Interviewer: A tryptophan on one helix of YuzD, a disulfide oxidoreductase from Bacillales, offers a broad ring for a binder to lean on. Our binder is a nanobody, numbered sequentially along its chain.

The target: MGVKVTVYGSDVRCASCVNAPGSKETYEWIQAAIARKYGEKAAISYSYFDINRDDQPDADDTLLEQLQSDELFYPLVLVEEEIVGEGSPRLKPIYKALESHGIAEPSST

The starting nanobody: QVQLVESGGGLVQAGGSLRLSCAASGSTFSIFAMGWYRQAPGKQRELVAVIYSGYPPEYADSVEGRSTISSDNAKNTVYLQLSSLKPEDTAVYYCNAATLVPGSPIRFIDYWGQGTQVTVSS

Predicted structure:
Amino acid sequence: MGVKVTVYGSDVRCASCVNAPGSKETYEWIQAAIARKYGEKAAISYSYFDINRDDQPDADDTLLEQLQSDELFYPLVLVEEEIVGEGSPRLKPIYKALESHGIAEPSST
Amino acid sequence: QVQLVESGGGLVQAGGSLRLSCAASGSTFSIFAMGWYRQAPGKQRELVAVIYSGYPPEYADSVEGRSTISSDNAKNTVYLQLSSLKPEDTAVYYCNAATLVPGSPIRFIDYWGQGTQVTVSS
């Protein structure tokens, strides 16, 4: 029943994003924000893939190629198979996608 | 432990603007998010806006385009600028700070201000 949240990222910062957080920091921020909104018991699983590694059998090779060729921009965020953010992801699209897959806020917070 | 001091509420005419302030003191190093919630009579408390260190803020749909949340890190203060105010914005506005609890799994402790009344007259 776990809904998958996947982030593709790189340690390399984009030139136009001088003061932006890195991809790994963004991945951690998304996890913390989701935990705050839906609780730690929500059936959500997380994966992070580095676009510069080729030893990742669970990563989507098409997405890796698109990120490597700048057709898509990291950090790239997916909920299941749906891209919900790229470059500078926002939390609201992520939340909407999670809820469309049956994730709900705890009822009395 | 975090202490929050709110200011800036009051009575304003529809179409007007208001700036709320929330100063945080104490153990602010662990603050993950600061924001504003509101509660109108007979309604549930709802998020208005939240700001994270280093990331874009998030807004409730009801105030998107009419509000701006910002921070002054030197003063540990968060501001909410509300514009184009409507009678529906009448509520008690509460400042919130969510602090990360050390350890695993990820947990938060919420601190709340006492609330400041915003009343929008038609």

How do they meet?

Designer: Every structure and outcome here is a model's prediction, with nothing measured by experiment. That tryptophan, the target's W29, lies against the binder's F32 in CDR1 and Y52 and Y55 in CDR2. Further along the helix, the target's R36 meets CDR3, including N96, A98, F108 and D110. On another helix, the target's K92 forms salt bridges with framework residues D61 and E64. Each variant is compared with the baseline, the best design so far.

Interviewer: Assume N96->Q/P105->K is introduced in CDR3. Is binding predicted to drop?

Designer: No, it's predicted to stay level. Q96 keeps the hydrogen bond to the target's R36. K105 forms a salt bridge with the target's E28, where proline had no steady contact, but an exposed ion pair may gain little over contact with water. The baseline stays.

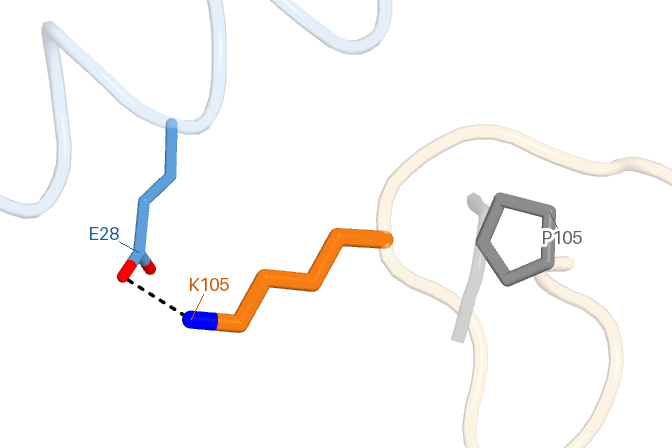
P105->K beside the target's E28, with the old binder laid onto the new pose; old side chains are gray, new ones orange and target residues blue. The close-ups each come from a single predicted structure, whose polar contacts are dashed; the description keeps to bonds found in a majority of the models.

Interviewer: Does Y55->N raise, lower or preserve predicted binding?

Designer: It lowers it sharply, and the model cannot place the variant with confidence. The tyrosine rests on the target's P21, T26 and W29 and hydrogen-bonds to the backbone of E25. A small polar amide probably cannot cover that surface.

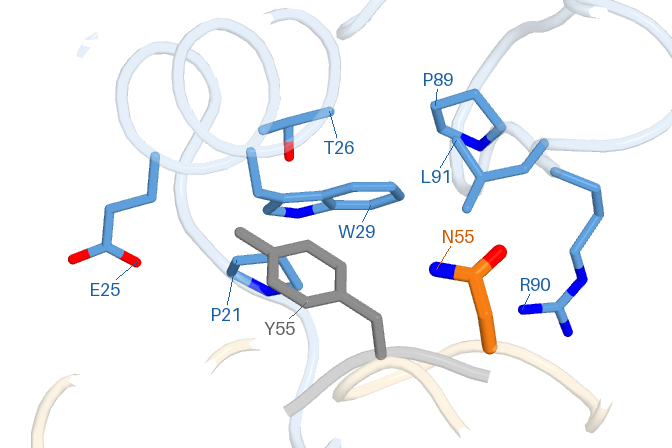
Y55->N with the target's P21, E25, T26 and W29.

Interviewer: Can the F32->I/P105->G variant out-bind the baseline?

Designer: No, it's predicted to fall far short. F32 lies across the target's W29, A32, A33 and R36, whereas isoleucine finds no lasting contact. G105 only grazes the target's E28, and neighboring contacts shuffle. Losing the ring is the likelier cause, though the mutations aren't separated.

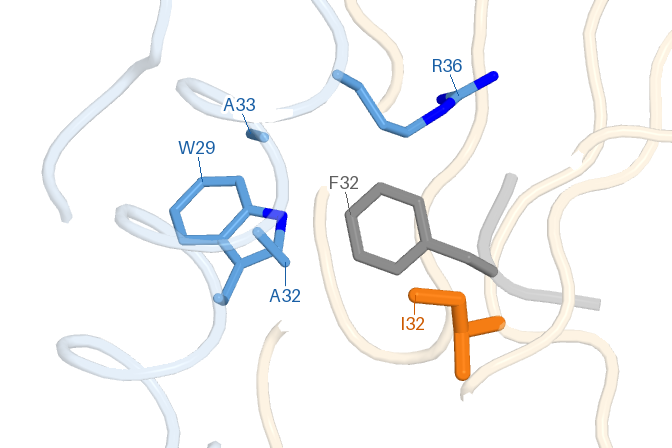
F32->I with the target's W29, A32, A33 and R36.

Interviewer: Pick the word for Y52->F/P56->I/A98->G/F108->Y: stronger or weaker?

Designer: Much weaker in the prediction, with no reliable pose. In CDR2, Y52 touches the target's W29 and L91, and P56 its R90. In CDR3, A98 and F108 both lean on its R36. With both regions altered, no single mutation can be blamed.

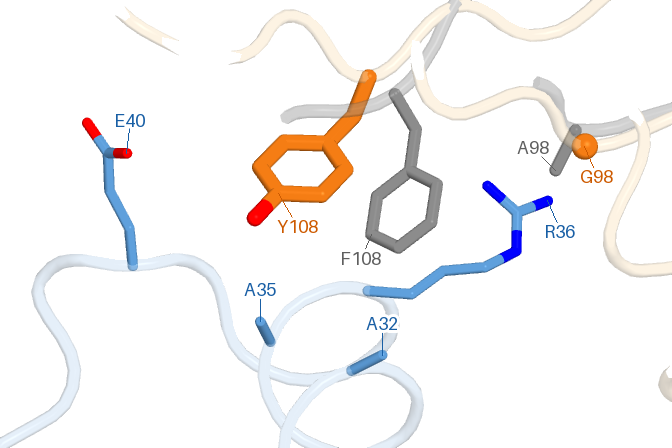
F108->Y and A98->G near the target's A32 and R36, with the variant laid onto the earlier design's pose.

Interviewer: Relative to the baseline, would Y55->H be expected to raise or lower binding?

Designer: Neither; it would likely leave binding unchanged. Histidine still stacks against the target's P21 and W29, though the T26 contact and the hydrogen bond to E25 go. Set beside asparagine, this suggests that a flat ring matters more than that bond. We keep tyrosine.

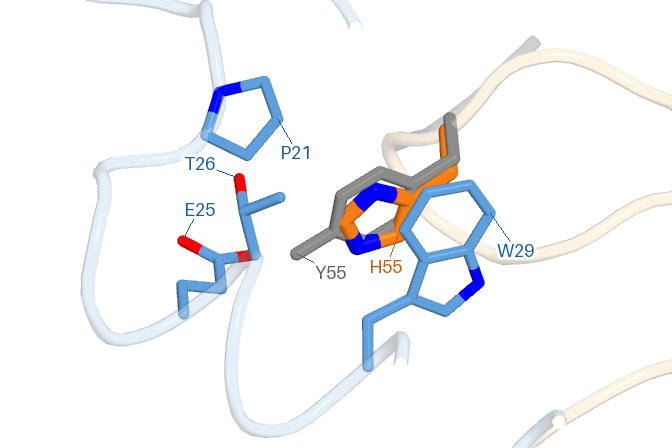
Y55->H with the target's P21, E25, T26 and W29.

Interviewer: How does G54->F/Y55->W/Y59->F/I106->P look for binding?

Designer: Poor; predicted binding deteriorates. F54 takes up the target's P21 and W29, while W55 shifts toward its I30 and L91. F59 keeps the backbone hydrogen bond to the target's K92, and P106 touches E28 instead of A35. The binder's F32 loses some packing, and its E64 loses the salt bridge. Perhaps the bulkier rings push the binder out of register.

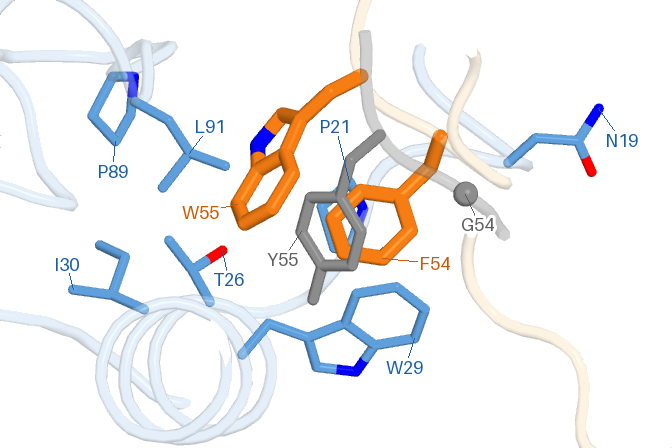
Y55->W and G54->F with the target's P21, W29, I30 and L91.

Interviewer: Suppose we make E58->Y in CDR2. Is binding predicted to drop?

Designer: No, it's predicted to rise. Glutamate touches the target's L91 and hydrogen-bonds to its backbone. Tyrosine gives that up to lie against the target's K92 and Y95, where a lysine's hydrocarbon stem and an aromatic ring plausibly suit it better. This becomes the baseline.

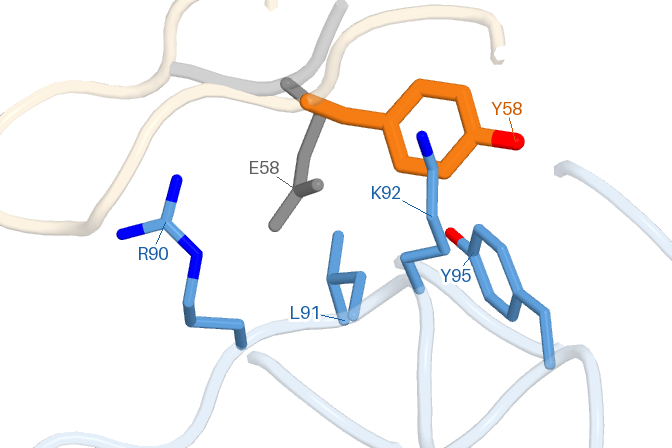
E58->Y with the target's L91, K92 and Y95.

Interviewer: Does Y55->F/P57->S raise, lower or preserve binding?

Designer: It raises predicted binding, and both mutations carry forward. F55 cannot hydrogen-bond to the target's E25, but packs against it along with P21, T26 and W29. Position 57 only brushes the target's R90, before and after, while the binder's P56 gains contact with W29. The hydroxyl again looks dispensable, although serine may contribute by letting the loop settle.

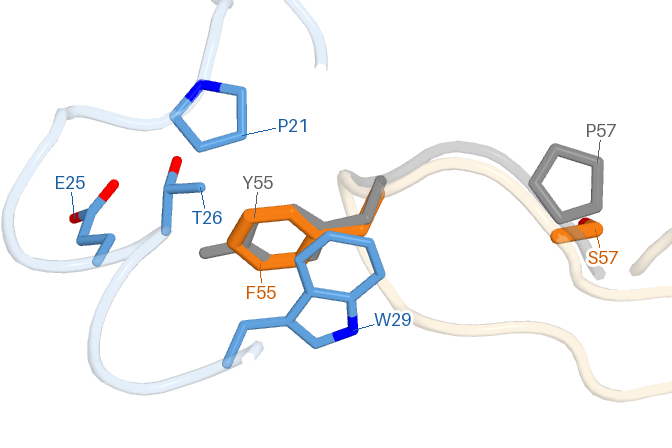
Y55->F and P57->S with the target's P21, E25, T26 and W29.

Interviewer: Can P56->Y/N96->Q/A98->D/P105->L beat that baseline?

Designer: No, it falls far short in the model, which finds no trustworthy arrangement. P56 sits against the target's W29 and R90, N96 and A98 meet its R36, and P105 skims its A32. Since Q96 was tolerated earlier, I suspect crowding at 56 or 98, but nothing isolates either.

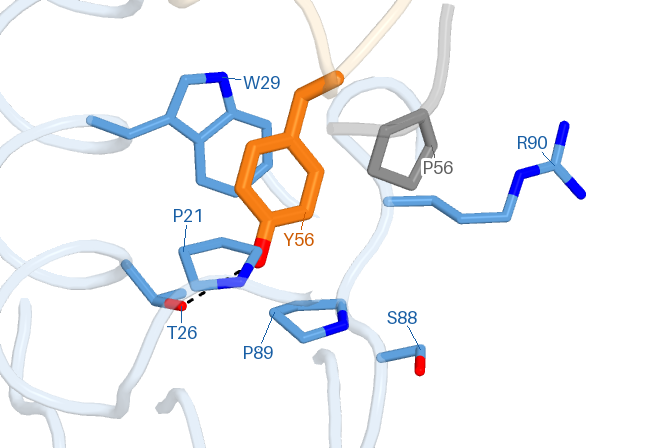
P56->Y with the target's W29, R90 and nearby loop residues.

Interviewer: Stronger or weaker for A33->S/Y52->F/G54->R/P105->G?

Designer: Stronger, by prediction, so all four enter the baseline. Where glycine hardly reached the target's P21, R54 packs against it, hydrogen-bonds to the backbone of N19 and A20, and forms a salt bridge with E25, despite the target's positive R13 nearby. F52 retains the contacts with W29 and L91, while the binder's S33 and G105 touch only lightly. Elsewhere, Y58 gains the target's L91 and I106 its E40, and P56 leaves W29. Arginine is the most plausible contributor, though it isn't tested alone.

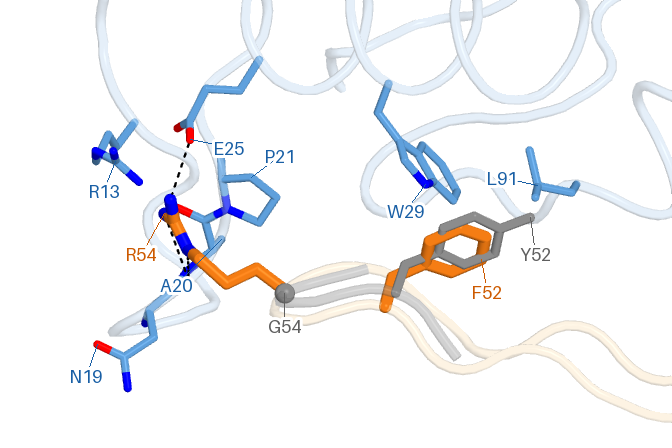
G54->R and Y52->F with the target's R13, N19, A20, P21, E25, W29 and L91.

Interviewer: Would Y58->F/D110->Y be expected to raise or lower binding?

Designer: Lower it, most likely, and by a lot. F58 keeps the target's K92 and Y95 but loses L91. Y110 trades the salt bridge with the target's R36 for glancing contacts. The binder's S33 and V50 pick up that arginine, while F32, P56 and I106 each lose packing. Removing R36's charged partner may be the main cost.

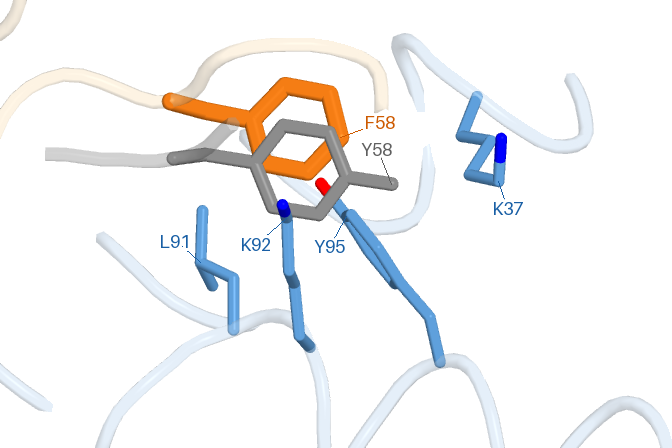
Y58->F with the target's L91, K92 and Y95.

Interviewer: How does R54->L/A98->I look?

Designer: Very poor; predicted binding deteriorates and the pose becomes uncertain. Leucine cannot supply arginine's hydrogen bonds to the target's N19 and A20 or its salt bridge with E25. Isoleucine adds branched bulk where alanine sits against the target's R36. Either could be responsible.

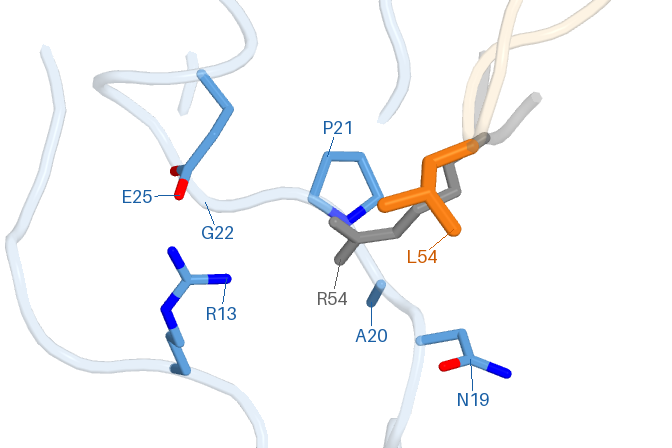
R54->L with the target's N19, A20, P21 and E25.

Interviewer: Assume F55->L/Y58->D/P102->L/R107->T. Is binding predicted to drop?

Designer: Yes, steeply. L55 leaves the target's P21, E25 and T26 for I30 and L91, still touching W29. D58 gains a salt bridge with the target's R90 and a hydrogen bond to K92's backbone, but abandons L91 and Y95. In CDR3, T107 loses arginine's salt bridge with the target's E40, and position 102 stays out of contact. The binder's F52 also slips off W29. The new polar contacts apparently don't repay these losses.

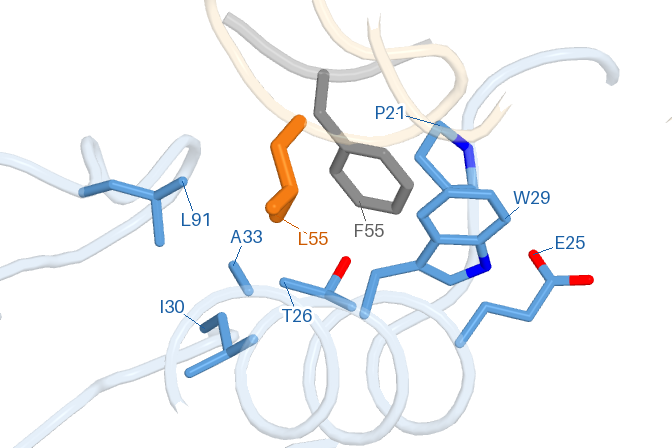
F55->L with the target's P21, E25, T26, W29, I30 and L91.

Interviewer: Does R54->H/D110->E raise, lower or preserve binding?

Designer: It lowers predicted binding greatly, leaving no dependable pose. Histidine is shorter than arginine and mostly neutral, so it probably serves the target's N19, A20 and E25 poorly. Glutamate keeps aspartate's charge, but its extra length might misalign the salt bridge with the target's R36. The two effects can't be told apart.

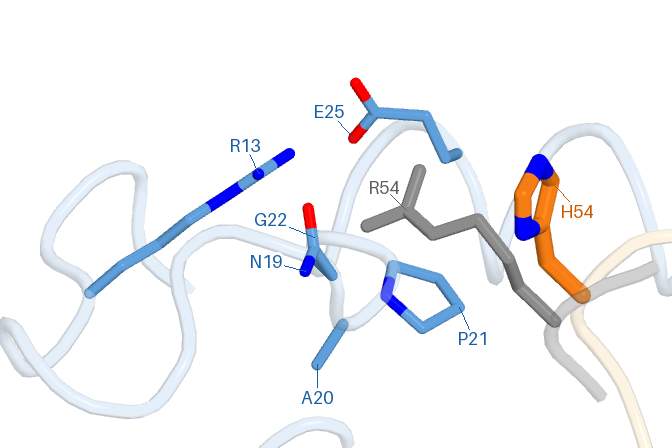
R54->H with the target's N19, A20, P21 and E25.

Interviewer: Can F55->Q/N96->V/I106->T/D110->E out-bind the baseline?

Designer: No, it's expected to fall far short, and the model can't settle on a complex. Glutamine removes the ring against the target's P21 and W29. Valine cannot make N96's hydrogen bond to the target's R36, whose acidic partner also changes. Threonine offers less hydrophobic surface to the target's A35 and E40. Several anchors are disturbed together.

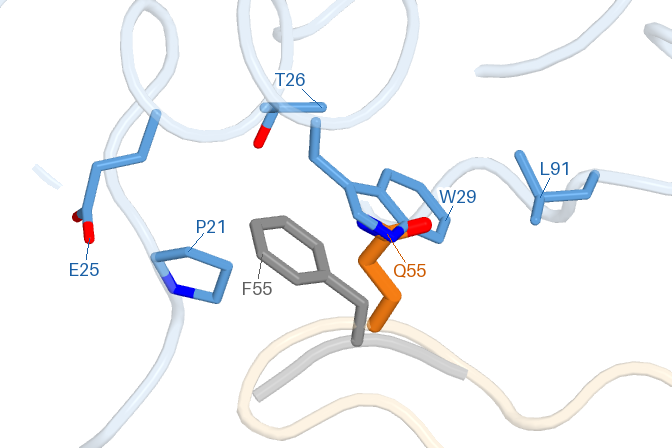
F55->Q near the target's P21, E25, T26 and W29, with the variant laid onto the earlier design's pose.

Interviewer: And F29->S in the binder's CDR1: stronger or weaker?

Designer: Neither; predicted binding is about equal. Neither side chain makes steady contact with the target, which probably explains the indifference. The baseline stands.

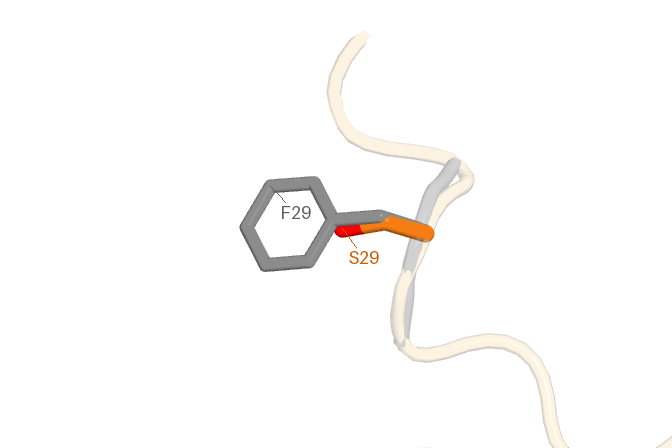
F29->S, with no target residue close enough to draw.

Interviewer: Which design comes out best overall?

Designer: The one carrying A33->S/Y52->F/G54->R/Y55->F/P57->S/E58->Y/P105->G. It's predicted to bind far better than the start, with a confidently modelled interface.

Its sequence: QVQLVESGGGLVQAGGSLRLSCAASGSTFSIFSMGWYRQAPGKQRELVAVIFSRFPSYYADSVEGRSTISSDNAKNTVYLQLSSLKPEDTAVYYCNAATLVPGSGIRFIDYWGQGTQVTVSS

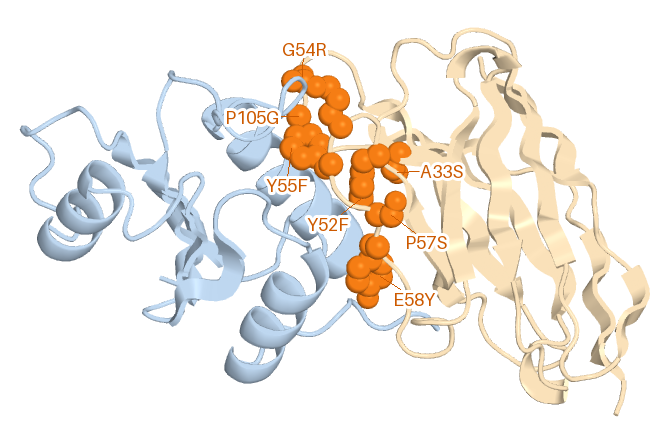
The final complex, with the target pale blue, the binder pale orange and side chains that differ from the start as orange spheres.

Interviewer: What does this target want from a binder?

Designer: The predictions favor aromatic rings around the target's W29, supplied by binder positions 32, 52 and 55. At 55, phenylalanine, tyrosine and histidine all serve. They favor tyrosine at 58, against the target's L91, K92 and Y95, which is the one gain traced to a single mutation. Arginine at 54 appears to suit the target's E25 and the backbone of N19 and A20.

They also favor keeping the partners of the target's charged residues: D110, an amide at 96, a small A98 and F108 around R36; D61 and E64 at K92; and R107 at E40. Those are inferences from contacts or combined mutations.

The clearest thing to avoid is a small polar residue such as asparagine at 55. Variants that lose the ring at 32, or replace P56, A98 or D110, also fare badly in the model, though always alongside other changes. And an added salt bridge is no guarantee of better predicted binding, especially when packing is lost with it.